The target is the antitoxin Xre/MbcA/ParS toxin-binding domain-containing protein from Castellaniella.

Target sequence: MNEYMALESVDIIDVVRMGVPALAIDDLARGMGVPSARLITWMGWPVAAIERKIRARSALSKAAGGQVFLLIQLISQIQQMVNESGNPDGFDAAAWLGNWLTELNPALGCVSPGEYMDTAAGFSLLSDTLARMQSGAYV

Starting nanobody, numbered sequentially rather than by an antibody scheme: DVQLQASGGGSVQAGGSLRLSCVASQNLLYAAYMGWYRQVPGSQRERVALISDDNTLYAGSVEGRFTISRDNAKNSIYLQMNNLKPEDSAVYYCRASSYRSYWGQGTQVTVSS

Predicted complex (target, then binder):
């Protein structure tokens, strides 16, 4: 991991307290190749309420902003795993994760992994699942 | 890729003012946050100011003297630096962050006593 990750930990805390703009959800969904409404539903948020915040250019709550950063941390984990395998050129960790979250996963009881993004414990389960895949030809 | 171009640095006397500009190559200015950082040789890069939507946060050493702003139509952020002090001398870097982080090249600010 580069030097930016250590500095970003302190920055993440302050940005969450300051207010993550709801527009970040649209940007993240676009990078992941999923509809914004799908991402909002996965995070456990009311779609209409978040869409109103996006139109109003307002900030997410501290809890919701923290969830955005949990998702960003998953993307970073995937990018790091690919960087460690020695061939990161052309790899799009956000797009890969968007697809992975959508597909039904037998190891998770045949639900899409996106269903677990509504709690911190769910994000931990997803992180652990991704880490276990690293021992094979995942990515 | 997003590119950031920082400019506006220079030499001024203590008490003077400078305005730094940072232009992005695309609309990453809607992202989670943007900011200005500075670095003196031999030290860690330190945060100066953040902007996320319309909310701002400043380092205590610059609060009341520096103002971060943005112009979405120009894909730009700015740092207005007033009442400059010699300890403000540094290379200043802009940053835009979403699920990825992008840095501009630095612009030198030098404040003489």

All structures and outcomes here are computed predictions, with no experimental check.

The first variant combines L50F in the binder's CDR2 with S101Y in CDR3, and it ranks lower than the starting design. L50 originally rests against target M18, while S101 has no consistent partner. With the two aromatic rings added, the binder can no longer be placed reliably on the target. Extra bulk may be the cause, but either site could be responsible. The starting design remains the running best.

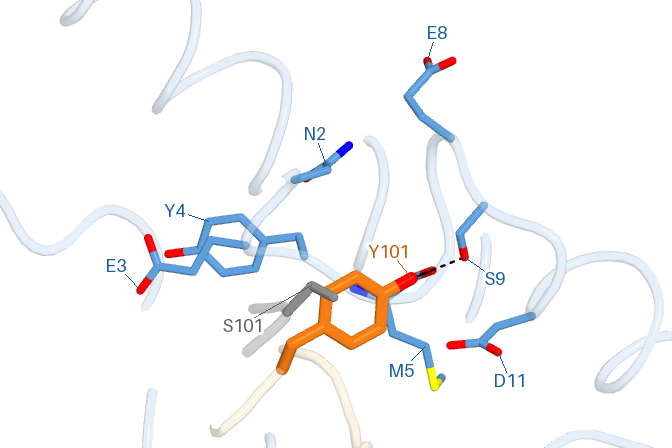
S101Y, with the old side chain in gray, the new one in orange, and target residues including E3, Y4 and M5 in blue. Here and below, any dashes link polar atoms that lie close in one sampled model; the discussion ignores those that don't recur across predictions.

Y33H, in CDR1, leaves the ranking about the same. Histidine lies against target V15 as tyrosine does, which suggests that a smaller ring can serve here. Elsewhere, binder Y99 gains contact with target I72 and binder R100 with target E3, without a net benefit. Y33 stays.

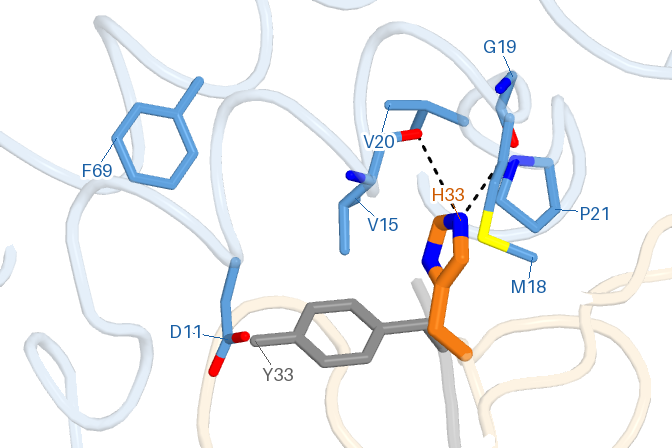
Y33H, shown with target V15, M18, F69 and their neighbors.

With Y99S in CDR3, the nanobody is a poorer predicted binder. The tyrosine covers target L28, G31 and A94, a nonpolar helical patch whose small residues leave room for a ring. Serine is probably too short to cover it, and the variant has no dependable binding geometry.

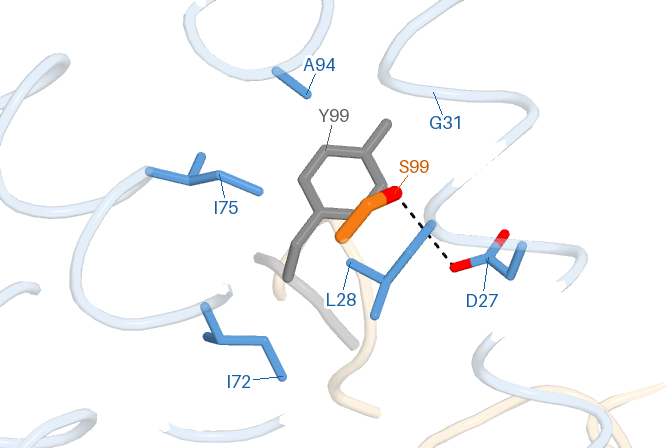
Y99S, with target residues including L28, G31 and A94.

Y99D, at the same position, is strongly disfavored by the calculation. Again the ring is gone and the binder's placement becomes uncertain. Aspartate also brings a negative charge toward a nonpolar patch bordered by target D27, which may explain why it fares worse than serine. Y99 is retained.

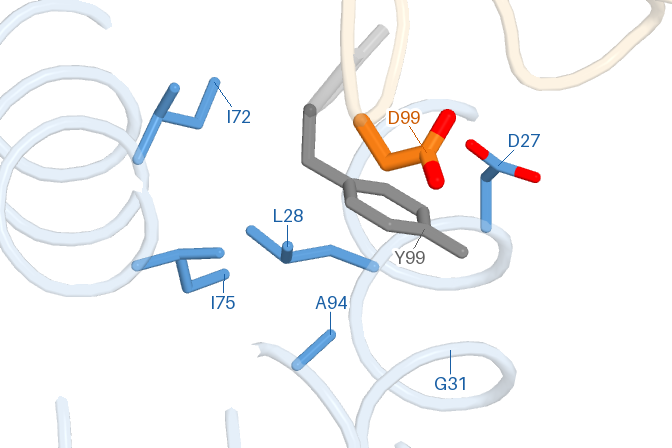
Y99D laid onto the earlier design's pose, near target D27, L28, G31 and A94.

The CDR2 substitution D53S ranks higher and becomes the running best. The aspartate only grazes target P21, R57 and S58, whereas serine forms a hydrogen bond to the backbone of target G19. A small, neutral hydroxyl seems to suit this target loop better than a carboxylate, which is costly to draw out of water without a close partner.

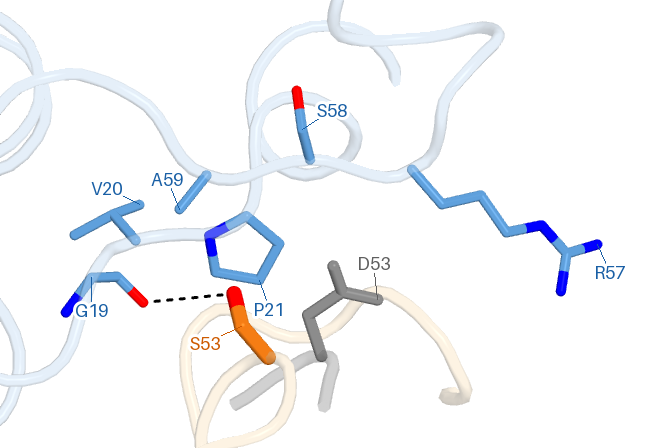
D53S beside target G19, P21, R57 and S58.

A32V, in CDR1, is neither favored nor disfavored to any clear degree. Alanine makes glancing contact with target V15, P21 and F69, and the larger valine settles against target V20 and F69. The contacts do not explain why this closer fit brings no gain. The running best keeps A32.

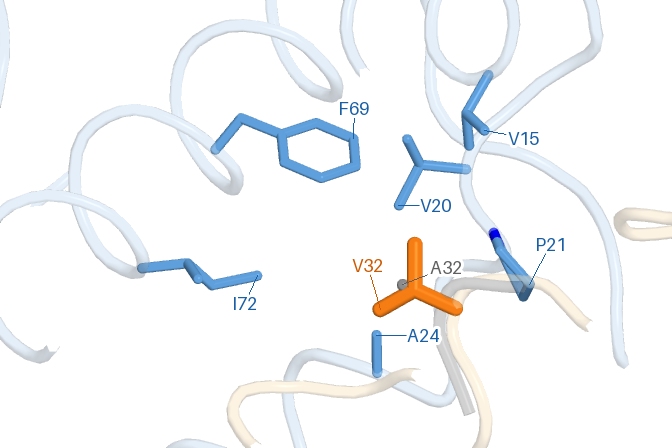
A32V among target V15, V20, P21 and F69.

The next variant joins L29S in CDR1 to S52A and L57K in CDR2, and it is a better predicted binder. L29 has no lasting contact, while S29 brushes target L23. A52 stays against target M18 but gives up the serine's hydrogen bond to the backbone of target G19. K57 preserves the leucine's contacts with target D14 and M18 and adds a salt bridge to that aspartate.

Lysine plausibly suits this spot because its hydrocarbon stem can lie along methionine while its charged tip meets the acid. The gain belongs to the group, however, and all three substitutions carry forward.

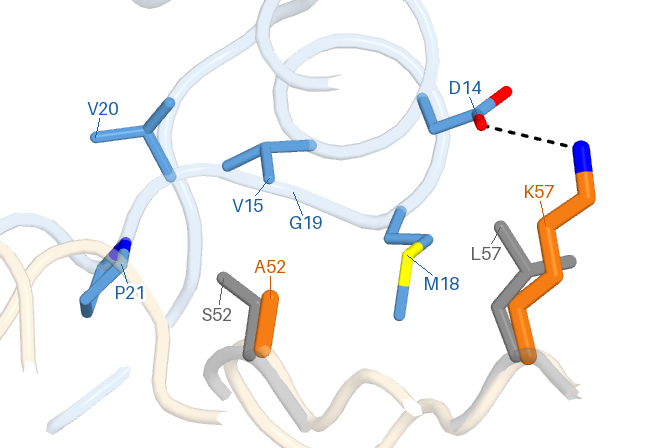
S52A and L57K, with target residues including D14, M18 and G19.

Together, S29Q and Y33T in CDR1 and L50Y in CDR2 rank far lower than the running best. Before the change, S29 lightly meets target L23, Y33 covers target V15 and L50 sits against target M18. Afterward, no reliable arrangement of the complex emerges. Removing a ring at binder position 33 could leave a gap, and adding one at 50 could cause crowding, but the effects cannot be separated.

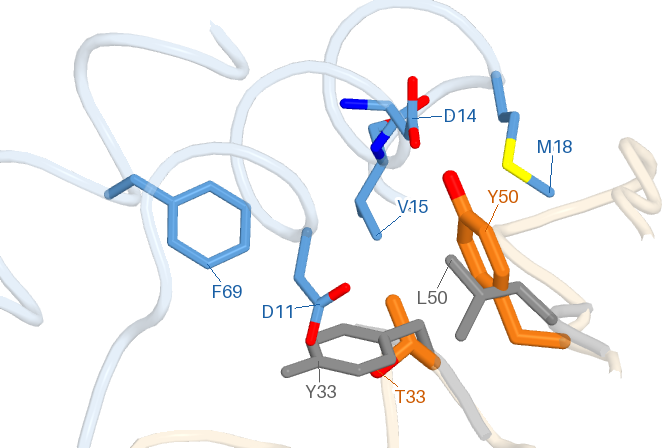
Y33T and L50Y superimposed on the earlier design's pose, with target D11, D14, V15, M18 and F69.

K57Y, in CDR2, is disfavored by the calculation. Tyrosine still reaches target M18, but both the close contact and the salt bridge with target D14 disappear. This single substitution supports the inference that a flexible, positive side chain suits the site better than a neutral ring. K57 stays.

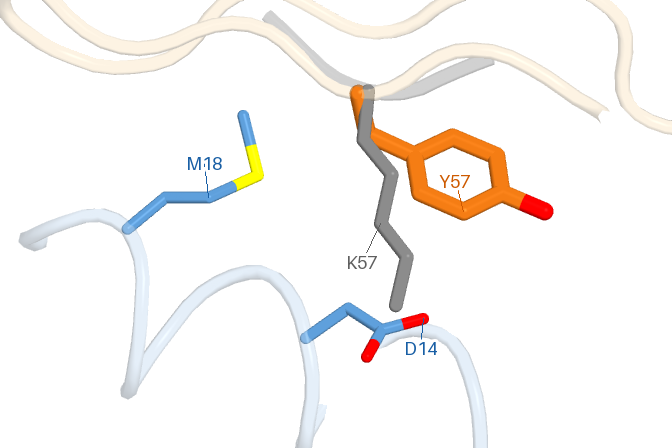
K57Y next to target D14 and M18.

The variant carrying A31S in CDR1 ranks about level with the running best. Either side chain only skims target P21, so the added hydroxyl appears to have little to do. Binder Y30 picks up target D26 while binder Y99 loses target G31. The substitution is not carried forward.

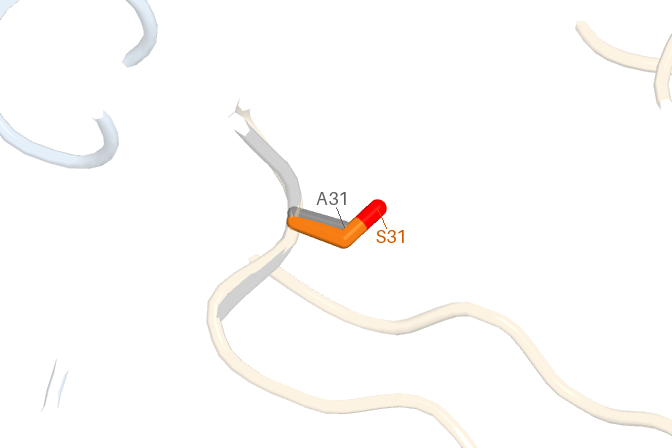
A31S, with no target residue close enough to be drawn.

Pairing Y33R in CDR1 with S101R in CDR3 gives a much poorer predicted binder. In the running best, Y33 lies on target V15, and S101 sits at the fringe of target E3 and M5. With both arginines, the binding mode is unresolved. A charge facing nonpolar valine may be costly, and any attraction to target E3 does not rescue the pair, though neither substitution is tested alone.

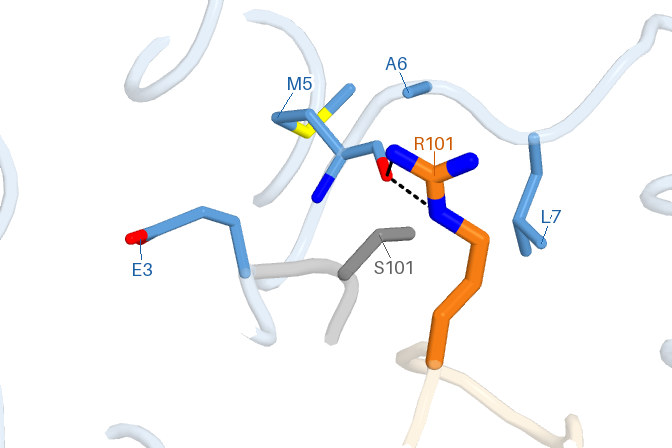
S101R, shown with target E3, M5, A6 and L7.

R95L, at the base of CDR3, makes little difference to the ranking. Arginine forms a salt bridge with target D11, and leucine finds no stable contact in its place. That bridge therefore seems dispensable, perhaps because the binder's framework R47 can pair with the same aspartate. With no gain from the change, R95 remains.

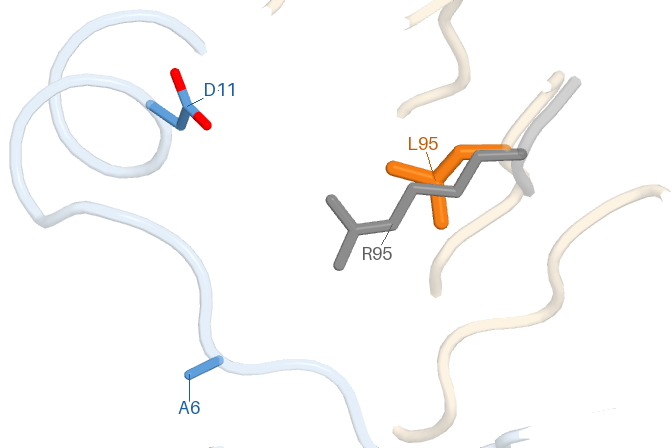
R95L near target A6 and D11.

A variant with Y30I in CDR1, S53K in CDR2 and S101A in CDR3 is heavily disfavored by the calculation. I30 keeps the tyrosine's partners, target L23 and D27. K53 loses the hydrogen bond to target G19 and comes just within reach of target R57, another positive residue. A101 gains a backbone-to-backbone hydrogen bond with target E3, where serine has only faint contact with target E3 and M5. The lost bond and like charges make S53K a reasonable suspect, but losing the binder's Y30 ring may also matter.

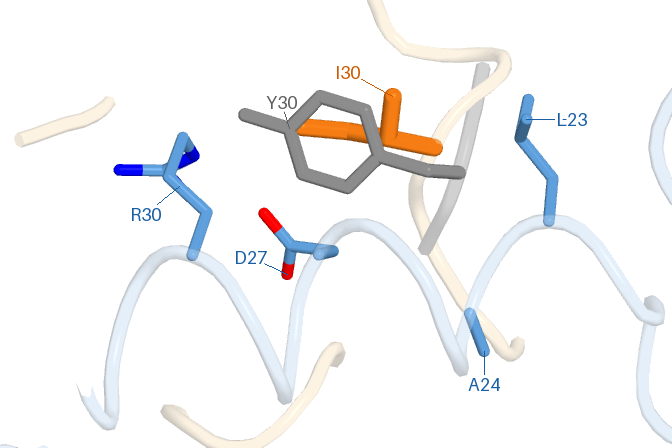
Y30I, with target L23, A24, D27 and R30.

Y99I, in CDR3, ranks lower. In the running best, tyrosine spans target D27, L28, G31, I75 and A94. Isoleucine holds on to target L28 and I75 and adds target Y4, but lets go of the rest. Taken with the serine and aspartate variants, this suggests that the patch needs the reach and flat face of a ring, and that being hydrophobic is not enough.

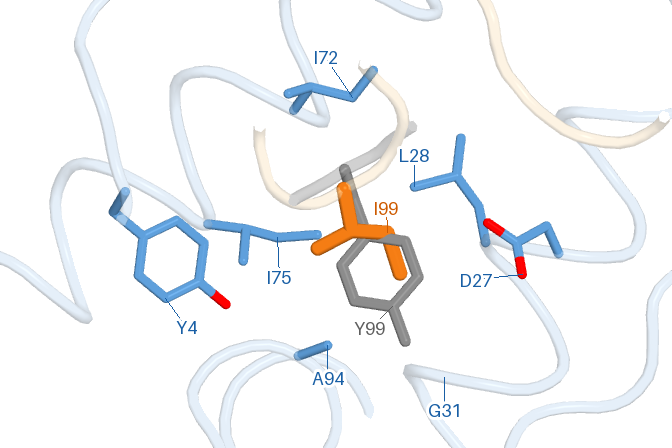
Y99I among target Y4, D27, L28, G31, I75 and A94.

S97V, also in CDR3, yields a better predicted binder and is carried forward. Serine has no regular partner, whereas valine nestles against L7 in a loop near the target's N terminus. Burying these two nonpolar side chains together is a likely source of the gain. The interface also adjusts elsewhere: binder L50 trades target M18 for target D11, and binder Y99 loses target I75.

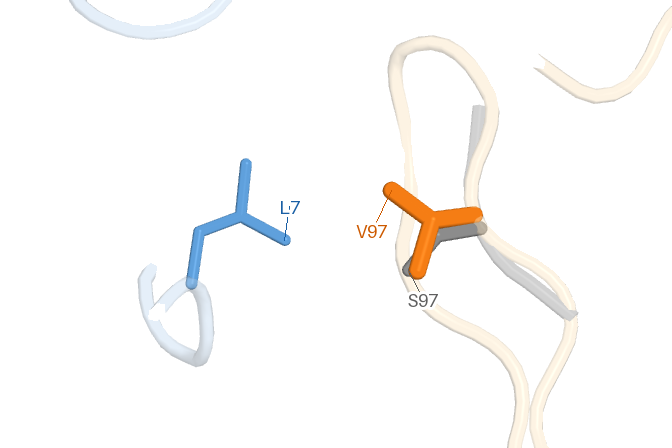
S97V beside target L7.

Combining N55V in CDR2 with V97Y and Y99A in CDR3 sends the design far lower in the ranking. N55 both touches target M18 and hydrogen-bonds to its backbone, V97 meets target L7, and Y99 covers target Y4, D27, L28, G31 and A94. The variant cannot be positioned with any certainty. Losing the Y99 ring fits the earlier setbacks at that site, but removing the asparagine's amide and enlarging binder position 97 could each add to the cost.

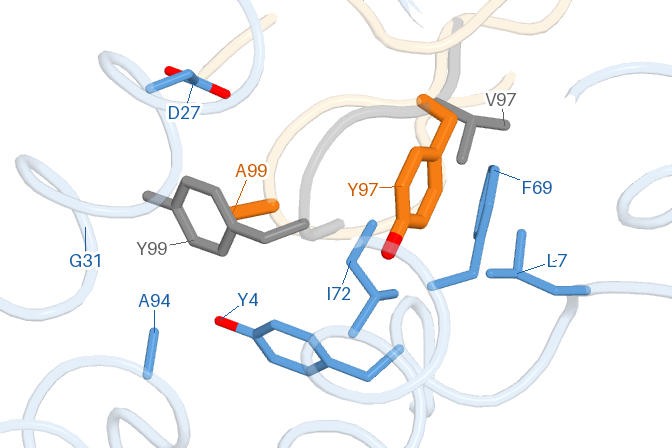
Y99A and V97Y overlaid on the earlier design's pose, with target residues including Y4, L7, D27, G31 and A94.

With V97F and R100P in CDR3, the nanobody is a far poorer predicted binder. Phenylalanine leaves the valine's partner, target L7, for target E8, F69 and I72. Proline loses the arginine's contact with target Y4, while binder Y99 regains target I75. The ring may be too large for the valine's niche, or proline may constrain the loop awkwardly. Neither substitution is kept.

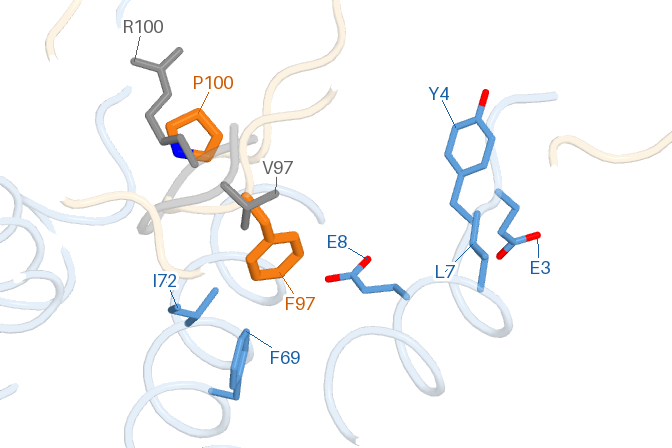
V97F and R100P, with target Y4, L7, E8, F69 and I72.

The CDR3 pair S98T and S101D is favored by the calculation, and both substitutions are kept. S98 hydrogen-bonds to target D27, whereas T98 only brushes target D27 and I72. S101, which in the running best has a backbone-to-backbone hydrogen bond with target E3, gives way to an aspartate lying against target M5. Binder A32 also gains firmer contact with target F69. A better overall fit may outweigh the lost hydrogen bonds, but the contacts give no clear explanation, and neither substitution can take the credit alone.

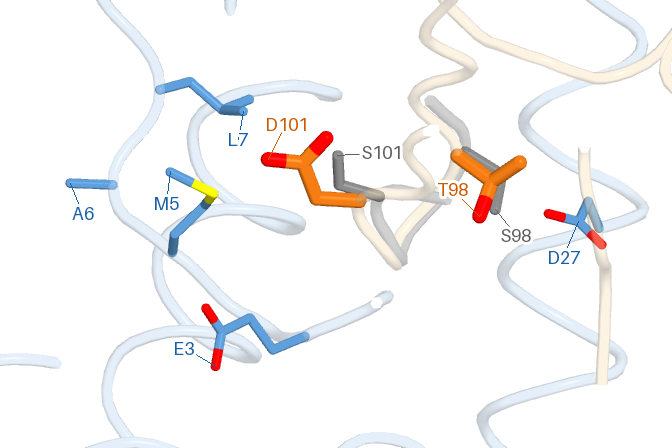
S101D and S98T, with target E3, M5, A6, L7 and D27.

The overall best design carries L29S, S52A, D53S, L57K, S97V, S98T and S101D. It ranks far higher than the starting design, and its interface is predicted with confidence.

Final sequence: DVQLQASGGGSVQAGGSLRLSCVASQNLSYAAYMGWYRQVPGSQRERVALIASDNTKYAGSVEGRFTISRDNAKNSIYLQMNNLKPEDSAVYYCRAVTYRDYWGQGTQVTVSS

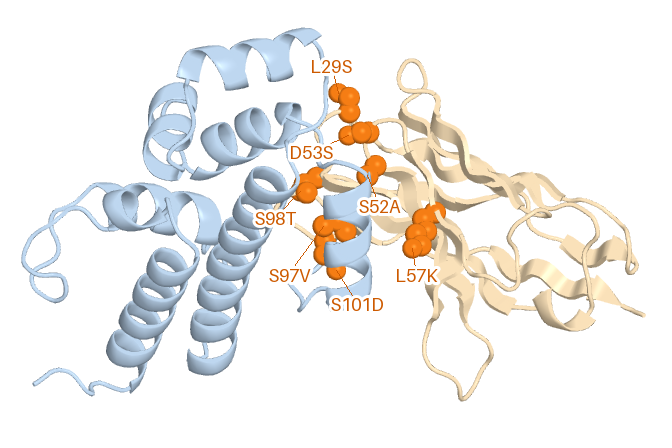
The whole final complex, with the target in pale blue, the binder in pale orange, and side chains that differ from the start as orange spheres.

Against this target, the predictions favor nonpolar side chains matched in size to each patch. The clearest cases are the binder's tyrosine at 99, spread over target D27, L28, G31 and A94, and a compact valine at 97 against target L7. In CDR1, Y30 covers target L23 and D27, while Y33 covers target V15 and F69, with histidine about as good at binder position 33.

Among polar contacts, the predictions favor lysine at binder position 57 facing target D14, and a small serine at 53 bonding to the backbone of target G19. Around them, framework R47 pairs with target D11 and D14, binder Y37 and L50 meet target D11, and binder A52 and N55 hold target M18, the asparagine through a hydrogen bond to its backbone. In CDR3, R100 forms a salt bridge with target D92, and T98 and D101 are favored as a pair. Binder positions 31, 32 and 95 tolerate the substitutions tried.

The changes most clearly to avoid are replacing the binder's Y99 with a small, acidic or branched aliphatic residue, and exchanging K57 for a neutral ring. Aromatics at binder positions 50 or 97, bulky residues at 101, lysine at 53, valine at 55, proline at 100 and loss of the rings at 30 or 33 also call for caution, although the predictions count against these only in combination with other substitutions.